Side-chain replacements in a minibinder against HPr

The starting design is a 68-residue minibinder with one strand and two helices, modelled against the edge of a sheet in its target, the phosphocarrier protein HPr from Burkholderiaceae. All structures and binding effects described here are computed, and none has been measured.

Target sequence: MATVVYFEVGAVWSQSGAYAARDALVETARRFDSDILLIANGRRGNAKDGMAISSLQVRRGTSAQVLASGPDEEAALRALLPLLQEG

Starting design: NPPFERKLRFMFNPKGFSNPAAIFAMARRDFEDELRKNEDDPEMQRYLRQEFARFERRFARFLRRLAQ

A model of the two together, with the target as the first chain:
Amino acid sequence: MATVVYFEVGAVWSQSGAYAARDALVETARRFDSDILLIANGRRGNAKDGMAISSLQVRRGTSAQVLASGPDEEAALRALLPLLQEG
Amino acid sequence: NPPFERKLRFMFNPKGFSNPAAIFAMARRDFEDELRKNEDDPEMQRYLRQEFARFERRFARFLRRLAQ
């Protein structure tokens, strides 16, 4: 079973705090066993890889999706979505 | 590269969508891509259609609440 969640990226990702937001997202994602993929702007990136997340170039209001698959996928999504939508 | 070759659930997080049409279009495109990837699997086709129908109903309800 895998879950995809469609969402809009929060304001923090268009501010000077975006690097800290990316680092917090990656640190949080690494706590979970699930595979986690962030998809935006025609690209996809492993949420456990900070450079992959940076390459997506997400900004406030970007229409995005996060895909999670694994034993803790629901817990992972619950933890990550607030960080993606912060601001 | 399809990292997840499994049954897929479609969900959305309704916090403050500024462009609901774009969100739905992305989900519909992904659904159609999943149907295509599984064109020779009738059981998966049936599952995907049922799962996306549930997503559509929840999304339509969300849109009606926005209009009130």
């Amino acid at each position: 079973m895998a879950t995809v969640v469609y969402f809009e990226v929060g304001a923090v990702w268009s501010q000077s705090g975006a690097y800290a937001a990316r680092d917090a997202l990656v640190e949080t994602a690494r706590r979970f066993d699930s595979d986690i993929l962030l998809i935006a702007n025609g690209r996809r990136g492993n949420a456990k890889d900070g450079m992959a997340i940076s390459s997506l170039q997400v900004r406030r209001g970007t229409s995005a999706q996060v895909l999670a698959s694994g034993p803790d996928e629901e817990a992972a999504l619950r933890a990550l979505l607030p960080l993606l939508q912060e601001g | 590269n399809p990292p997840f070759e499994r049954k897929l659930r479609f969900m959305f997080n309704p916090k403050g969508f500024s462009n609901p049409a774009a969100i739905f279009a992305m989900a519909r495109r992904d659904f159609e891509d999943e149907l295509r990837k599984n064109e020779d699997d009738p059981e998966m086709q049936r599952y995907l259609r049922q799962e996306f129908a549930r997503f559509e109903r929840r999304f339509a309800r969300f849109l009606r609440r926005l209009a009130q």

Binder residues 7 to 13 run alongside the target's first strand, making backbone hydrogen bonds with its Ala2, Val4 and Tyr6. Side chains from the binder's strand and both helices gather around target Tyr6, while the loop after the strand reaches target Glu8 and Gln85. Replacements always refer to the binder, and each design is compared with the best design so far, initially the starting one.

What does F10I do in the middle of the binder's strand?

Prediction: It is strongly disfavored by the calculation. Binder Phe10 lies against target Val4 and Tyr6, and with isoleucine there the complex has no reliable arrangement. The shorter, branched side chain probably cannot cover the same surface as the ring.

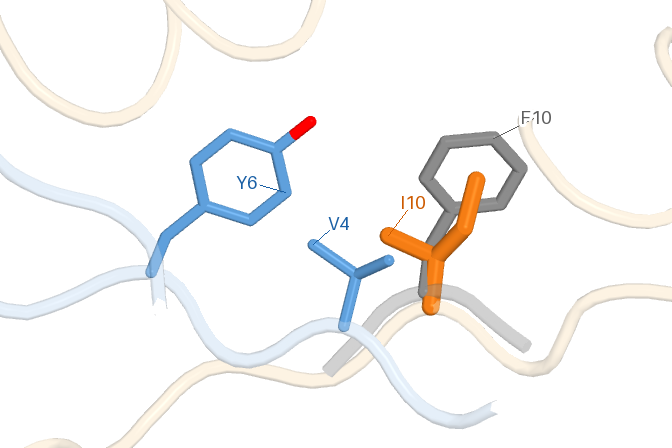
F10I beside target Val4 and Tyr6, with the old side chain in gray, the new one in orange and target residues in blue. These views use one predicted model apiece and draw its polar contacts as dashes; some don't hold up in repeat predictions, and the text doesn't count them.

How does the binder's loop respond to G16E?

Prediction: This is a far poorer predicted binder, with no dependable placement on the target. Binder Gly16 only grazes target Glu8. A glutamate may repel that acid, or the loop may need a backbone shape that glycine adopts more easily.

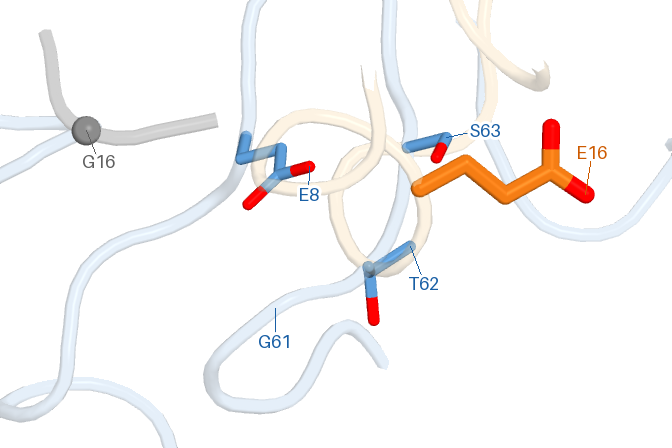
G16E overlaid on the earlier design's pose, near target Glu8, Gly61, Thr62 and Ser63.

What follows from D30P in the first helix?

Prediction: The replacement is predicted to be severely damaging. Binder Asp30 rests on target Tyr6 and hydrogen bonds to both it and Gln65, whereas the variant cannot be positioned with confidence. Proline cannot make those side-chain bonds and is also likely to distort the helix.

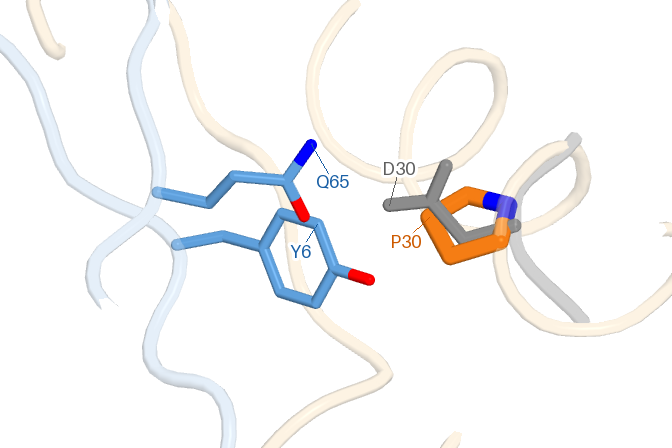
D30P superimposed on the earlier pose, with target Tyr6 and Gln65.

How do F17L in the loop and A67Q in the second helix fare together?

Prediction: The calculation heavily disfavors the pair and finds no convincing complex. Binder Phe17 touches target Phe7 and Glu8, while binder Ala67 has no lasting contact. That makes the loop replacement the likelier cause, though the two are not separated.

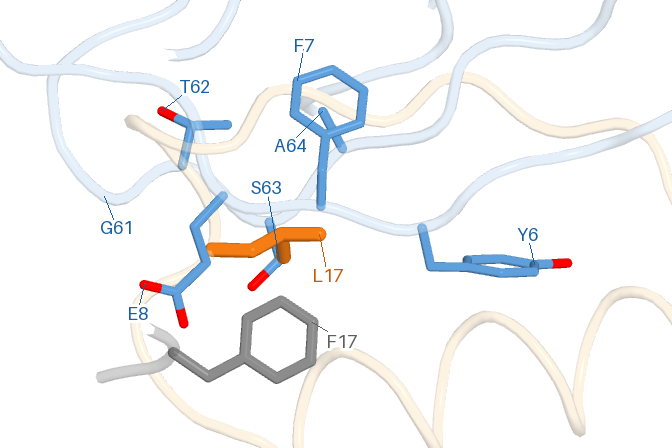
F17L laid onto the earlier pose, with target residues including Phe7, Glu8 and Ser63.

What about N13Q, just after the strand, with F55W in the second helix?

Prediction: The result is a much poorer predicted binder whose position is uncertain. Binder Asn13 pairs with the backbone of target Tyr6, touches Leu81 and hydrogen bonds to Gln85; binder Phe55 leans on target Tyr6. Both replacements add bulk, so either could crowd the interface.

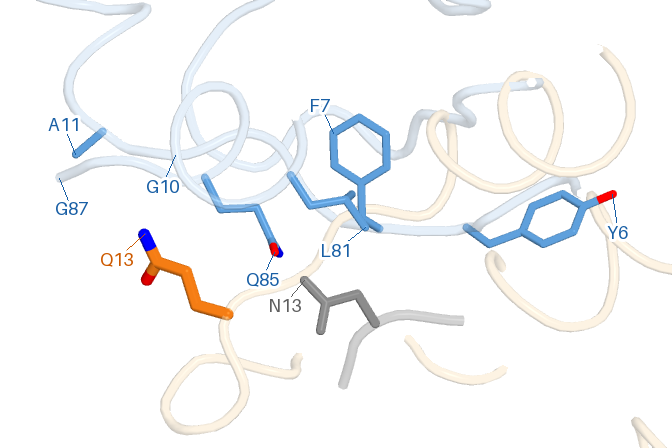
N13Q placed on the earlier pose, near target Tyr6, Phe7, Leu81 and Gln85.

What does N13W do alone?

Prediction: It is predicted to be highly damaging, and no trustworthy pose emerges. Binder Asn13 sits where the target's strand meets the helix carrying Leu81 and Gln85. Tryptophan is plausibly too large to fit there while the backbones stay paired.

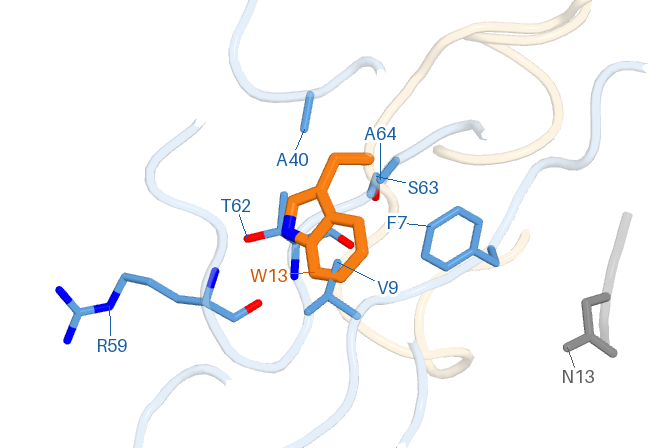
N13W overlaid on the earlier pose, with target residues including Phe7, Val9 and Thr62.

How does a design with F12P in the strand and D30H in the first helix compare?

Prediction: It is strongly disfavored, and the calculation settles on no clear binding mode. Binder Phe12 and Asp30 both contact target Tyr6. Proline may disrupt the strand, and histidine may fail to reproduce the aspartate's hydrogen bonds, but their shares of the loss are unknown.

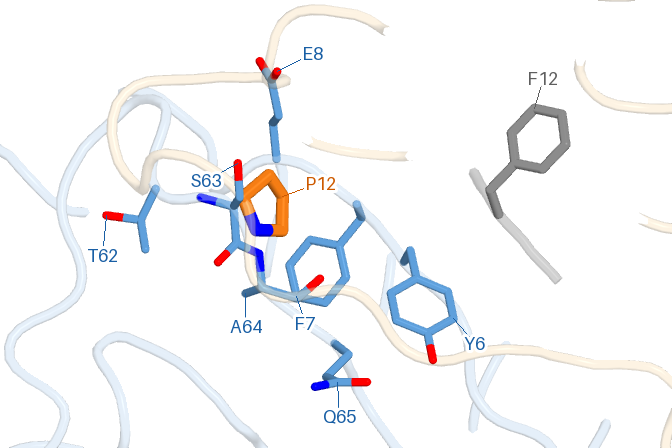
F12P on the earlier pose, with target residues including Tyr6, Phe7 and Gln65.

What is the effect of S18R in the loop?

Prediction: S18R is predicted to be advantageous, and this becomes the best design so far. Binder Ser18 hydrogen bonds to target Glu8 through both backbone and side chain. Arginine keeps the backbone bond, gives up the other and lies against target Arg60. The added contact may outweigh the cost of bringing like charges together, although the contacts alone do not establish why.

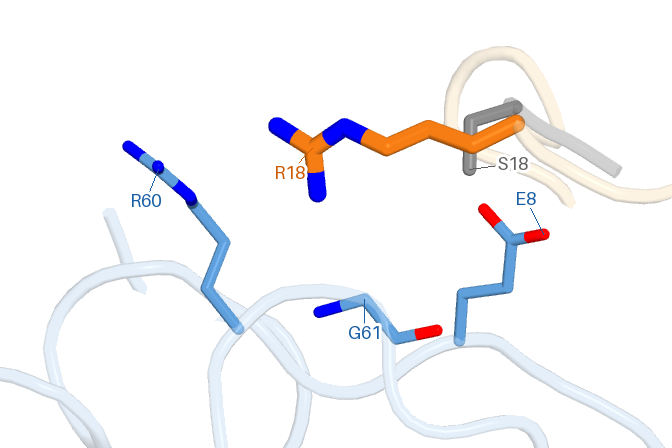
S18R with target Glu8, Arg60 and Gly61.

With S18R carried forward, what comes of K7I before the strand and A27V in the first helix?

Prediction: Together they give a far poorer predicted binder. Binder Lys7 touches target Met1 and pairs with the backbone of Ala2, but Ile7 meets target Val4 instead. Binder Leu8 moves from target Ala2 and Val4 to Met1, and binder Arg9 loses its backbone bond to target Ala2, suggesting that this end of the strand slips. Binder Val27 still touches target Tyr6, though its extra bulk could contribute.

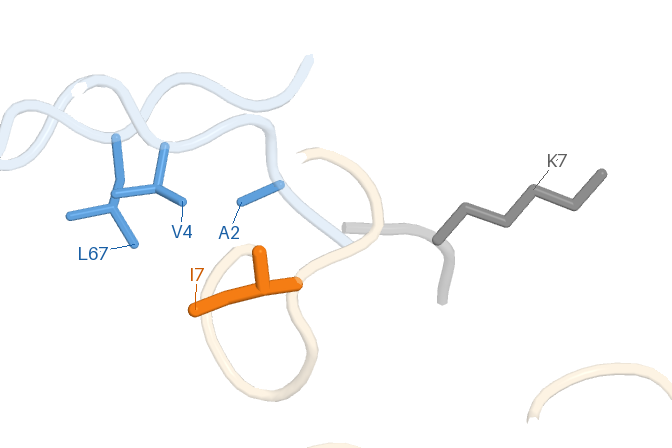
K7I near target Ala2, Val4 and Leu67, with the old binder laid onto the new pose.

What happens with F4V, near the binder's amino terminus?

Prediction: It is predicted to be tolerated, with little change, and is not carried forward. In the best design so far, binder Phe4 rests on target Leu67; valine makes no persistent contact. Binder Asn13 also loses touch with target Leu81. Neither contact appears essential.

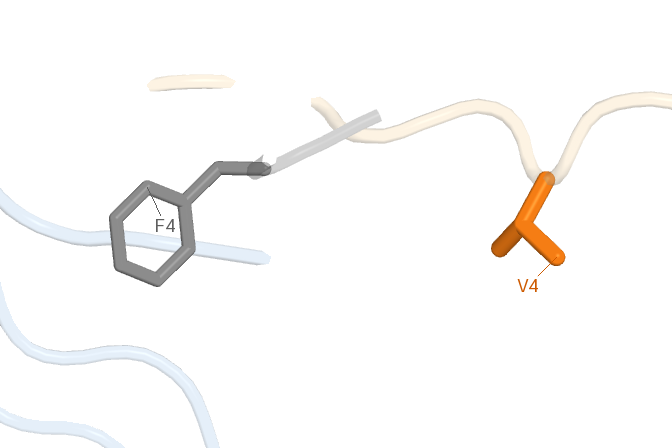
F4V with the old binder laid onto the new pose and no target residue near enough to draw.

How does the combination of F4A and F17I fare?

Prediction: It is favored by the calculation, and both replacements join the best design so far. Binder Ala4 gives up target Leu67, and binder Ile17 keeps target Glu8 but leaves Phe7. Binder Arg6 gains a hydrogen bond to target Ser69, while binder Lys15 loses one to target Gln85. Binder Asn13 and Arg18 also stop touching target Leu81 and Arg60, respectively. These changes do not readily explain the gain, and neither replacement can take sole credit.

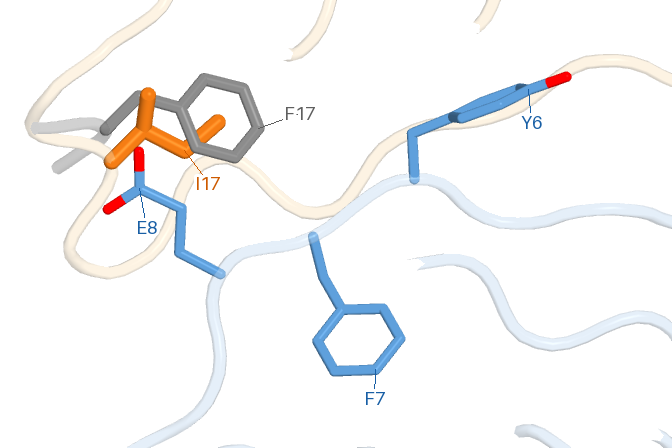
F17I beside target Tyr6, Phe7 and Glu8.

What does K7M do to this design?

Prediction: It makes a poorer predicted binder. Binder Met7 retains the contact with target Met1 and the backbone bond to Ala2, and binder Lys15 gains a backbone bond to target Gln85, so the contacts do not account for the decline. A polar side chain may simply suit position 7 better.

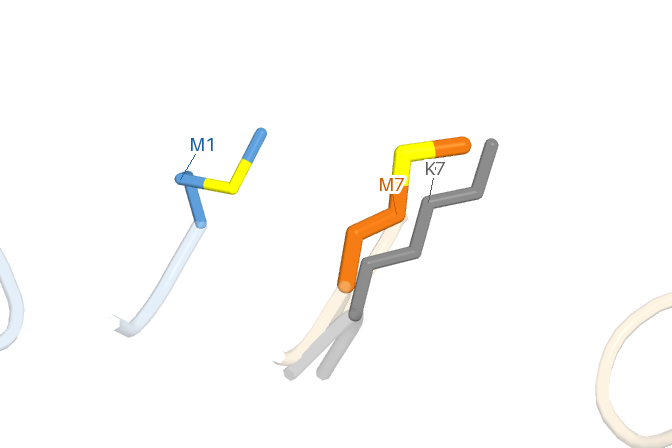
K7M next to target Met1.

What results from R18N in the loop with I23P in the first helix?

Prediction: The pair is predicted to be very damaging. Binder Asn18 keeps the backbone bond to target Glu8 and adds a side-chain bond. Binder Ile23, however, covers target Tyr6, Phe7, Glu8 and Ser63, whereas proline only brushes Tyr6. Binder Phe10 also loses target Tyr6, binder Met26 loses Ser63, and binder Arg6 loses its bond to Ser69. Lost packing and a disturbed helix are plausible causes, though the proline is not tested alone.

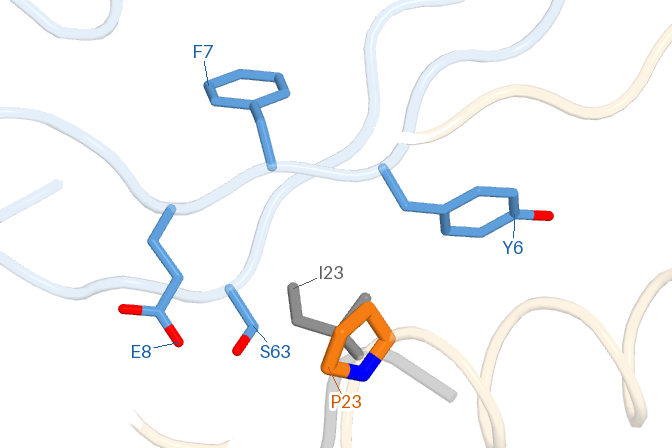
I23P with target Tyr6, Phe7, Glu8 and Ser63.

How do R9L in the strand and N19H in the loop affect the design?

Prediction: The calculation strongly disfavors them. Binder Leu9 preserves the backbone bonds to target Ala2 and Val4 and the contact with Thr3, but cannot form the salt bridge that binder Arg9 makes with target Glu74 in the best design so far. Binder His19 keeps the backbone bond to target Glu8, while binder Arg6 loses its bond to target Ser69. The missing charge pair is a likely cause, without excluding an effect of the histidine.

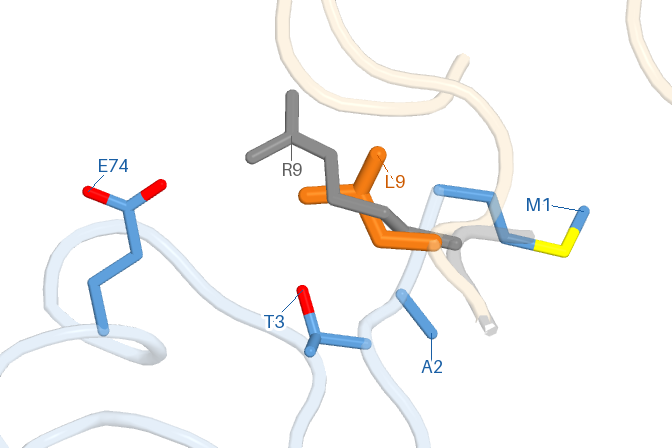
R9L near target Met1, Ala2, Thr3 and Glu74.

What does adding a hydroxyl to the strand through F12Y do?

Prediction: This design is a much poorer predicted binder. Binder Tyr12 still meets target Tyr6, and binder Lys15 gains a backbone bond to target Gln85, but binder Ile23 comes away from target Glu8 and Ser63. The hydroxyl may fit poorly between the binder's strand and helix, nudging the helix out of place.

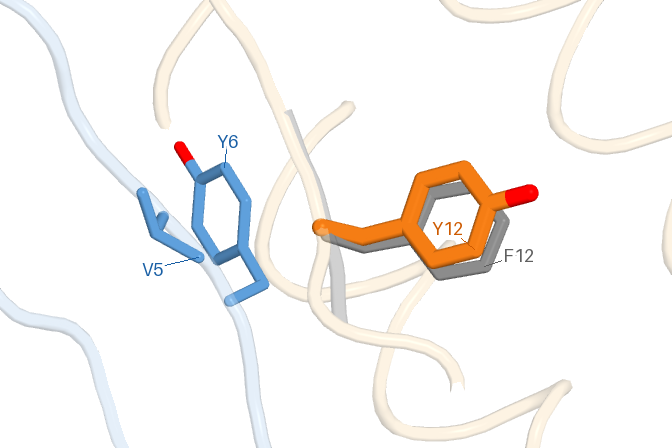
F12Y beside target Val5 and Tyr6.

How does R6A, in the segment before the strand, compare?

Prediction: It is predicted to be tolerated, leaving the best design so far unchanged. Binder Arg6 touches target Met1 and Ser69 and hydrogen bonds to the latter, while alanine holds neither. These peripheral interactions seem to contribute little, perhaps because water competes well for them.

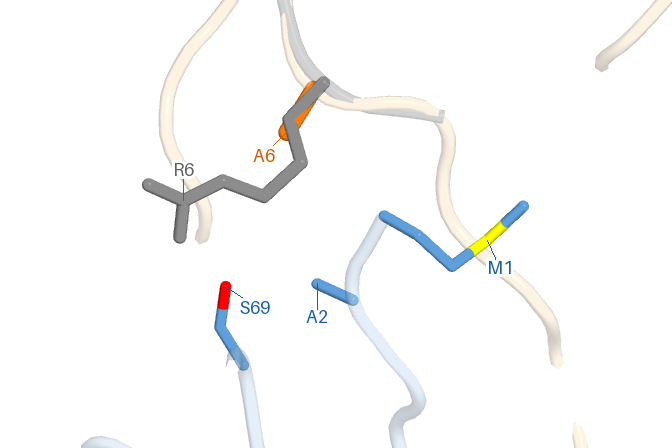
R6A with target Met1, Ala2 and Ser69.

What happens when L8Y in the strand accompanies I17Q in the loop?

Prediction: The combination is predicted to be severely damaging, and the binder has no well-defined place on the target. Binder Leu8 lies over target Ala2, Thr3 and Val4, and binder Ile17 against target Glu8. Tyrosine may be too bulky for the first site, or glutamine too polar for the second.

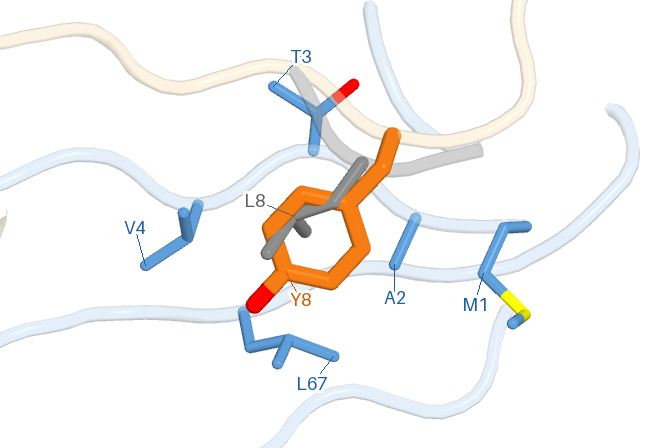
L8Y near target Met1, Ala2, Thr3, Val4 and Leu67.

What do K7R and N13A, at opposite ends of the strand, do together?

Prediction: They yield a better predicted binder, which becomes the best design so far. Binder Arg7 keeps the lysine's contacts. Binder Ala13 retains the backbone bond to target Tyr6 and exchanges the asparagine's contacts with target Gln85 for packing against Leu81. Binder Ala4 and Lys15 gain backbone bonds to target Met1 and Gln85, respectively, while binder Arg6 loses its bond to target Ser69. A small nonpolar side chain may suit position 13, but the gain belongs to the pair.

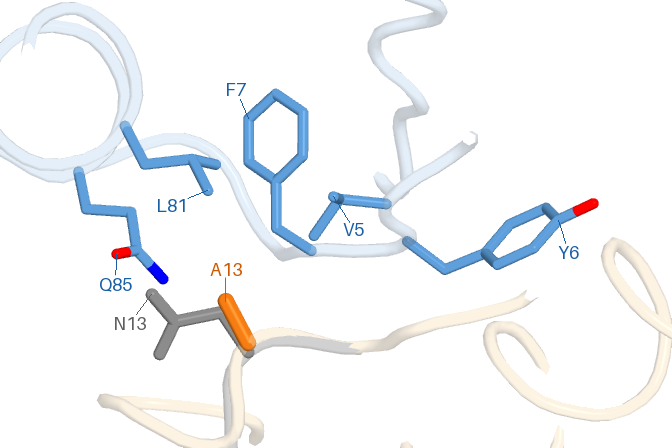
N13A with target Val5, Tyr6, Phe7, Leu81 and Gln85.

What is the effect of the neighboring replacements R7Q and L8I?

Prediction: The calculation neither favors nor disfavors them appreciably, and they are not kept. Binder Gln7 maintains the contacts with target Met1 and Ala2. Binder Ile8 holds target Val4 but loses Ala2, and binder Ala13 gains a backbone bond to target Gln85. A positive charge at position 7 therefore seems dispensable, at least in this pairing.

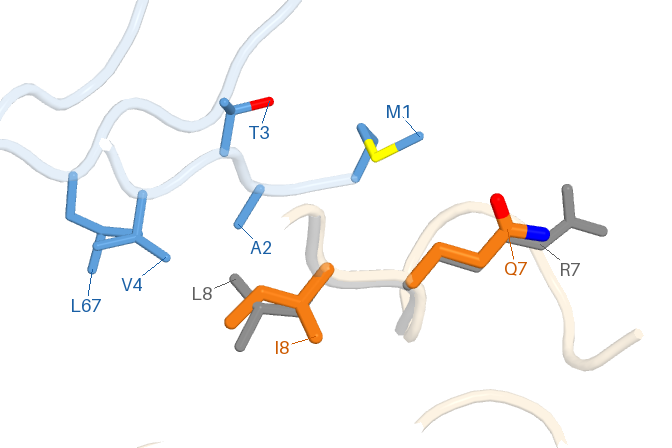
L8I and R7Q beside target Met1, Ala2, Thr3, Val4 and Leu67.

The best design overall carries F4A, K7R, N13A, F17I and S18R. It is a far better predicted binder than the starting design, and its interface is modelled with confidence.

Final design: NPPAERRLRFMFAPKGIRNPAAIFAMARRDFEDELRKNEDDPEMQRYLRQEFARFERRFARFLRRLAQ

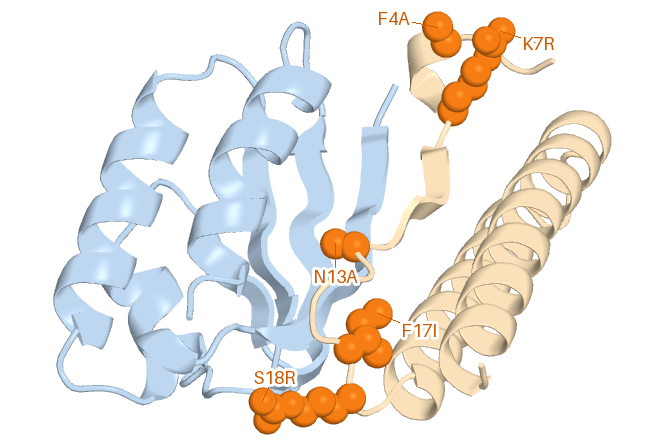
The whole final complex, with the target in pale blue, the binder in pale orange and the side chains that differ from the start as orange spheres.

Against this target, the predictions favor a binder strand that pairs with the backbone of target Ala2, Val4 and Tyr6, backed by a largely nonpolar cluster around the Tyr6 ring. Binder Phe10 and Phe12 are best left as phenylalanine, since isoleucine at 10 and tyrosine at 12 are each strongly disfavored. Binder Ile23, Met26, Ala27 and Phe55 complete the cluster, with Asp30 hydrogen bonding to target Tyr6 and Gln65. Evidence from paired replacements also supports a medium aliphatic side chain at binder position 8, arginine at 9 facing target Glu74, and a small residue at 13 near target Leu81.

In the binder loop beside target Glu8, the favored combination is Gly16, Ile17 and Arg18, with backbone bonds from positions 18 and 19. Binder position 7 appears to prefer a long polar side chain, whereas the side chains at 4 and 6 can be shortened at little predicted cost. The predictions argue against proline in the strand or first helix, bulk at position 13, glutamate at 16, and changes that pull the strand out of its pairing or loosen the first helix from the target.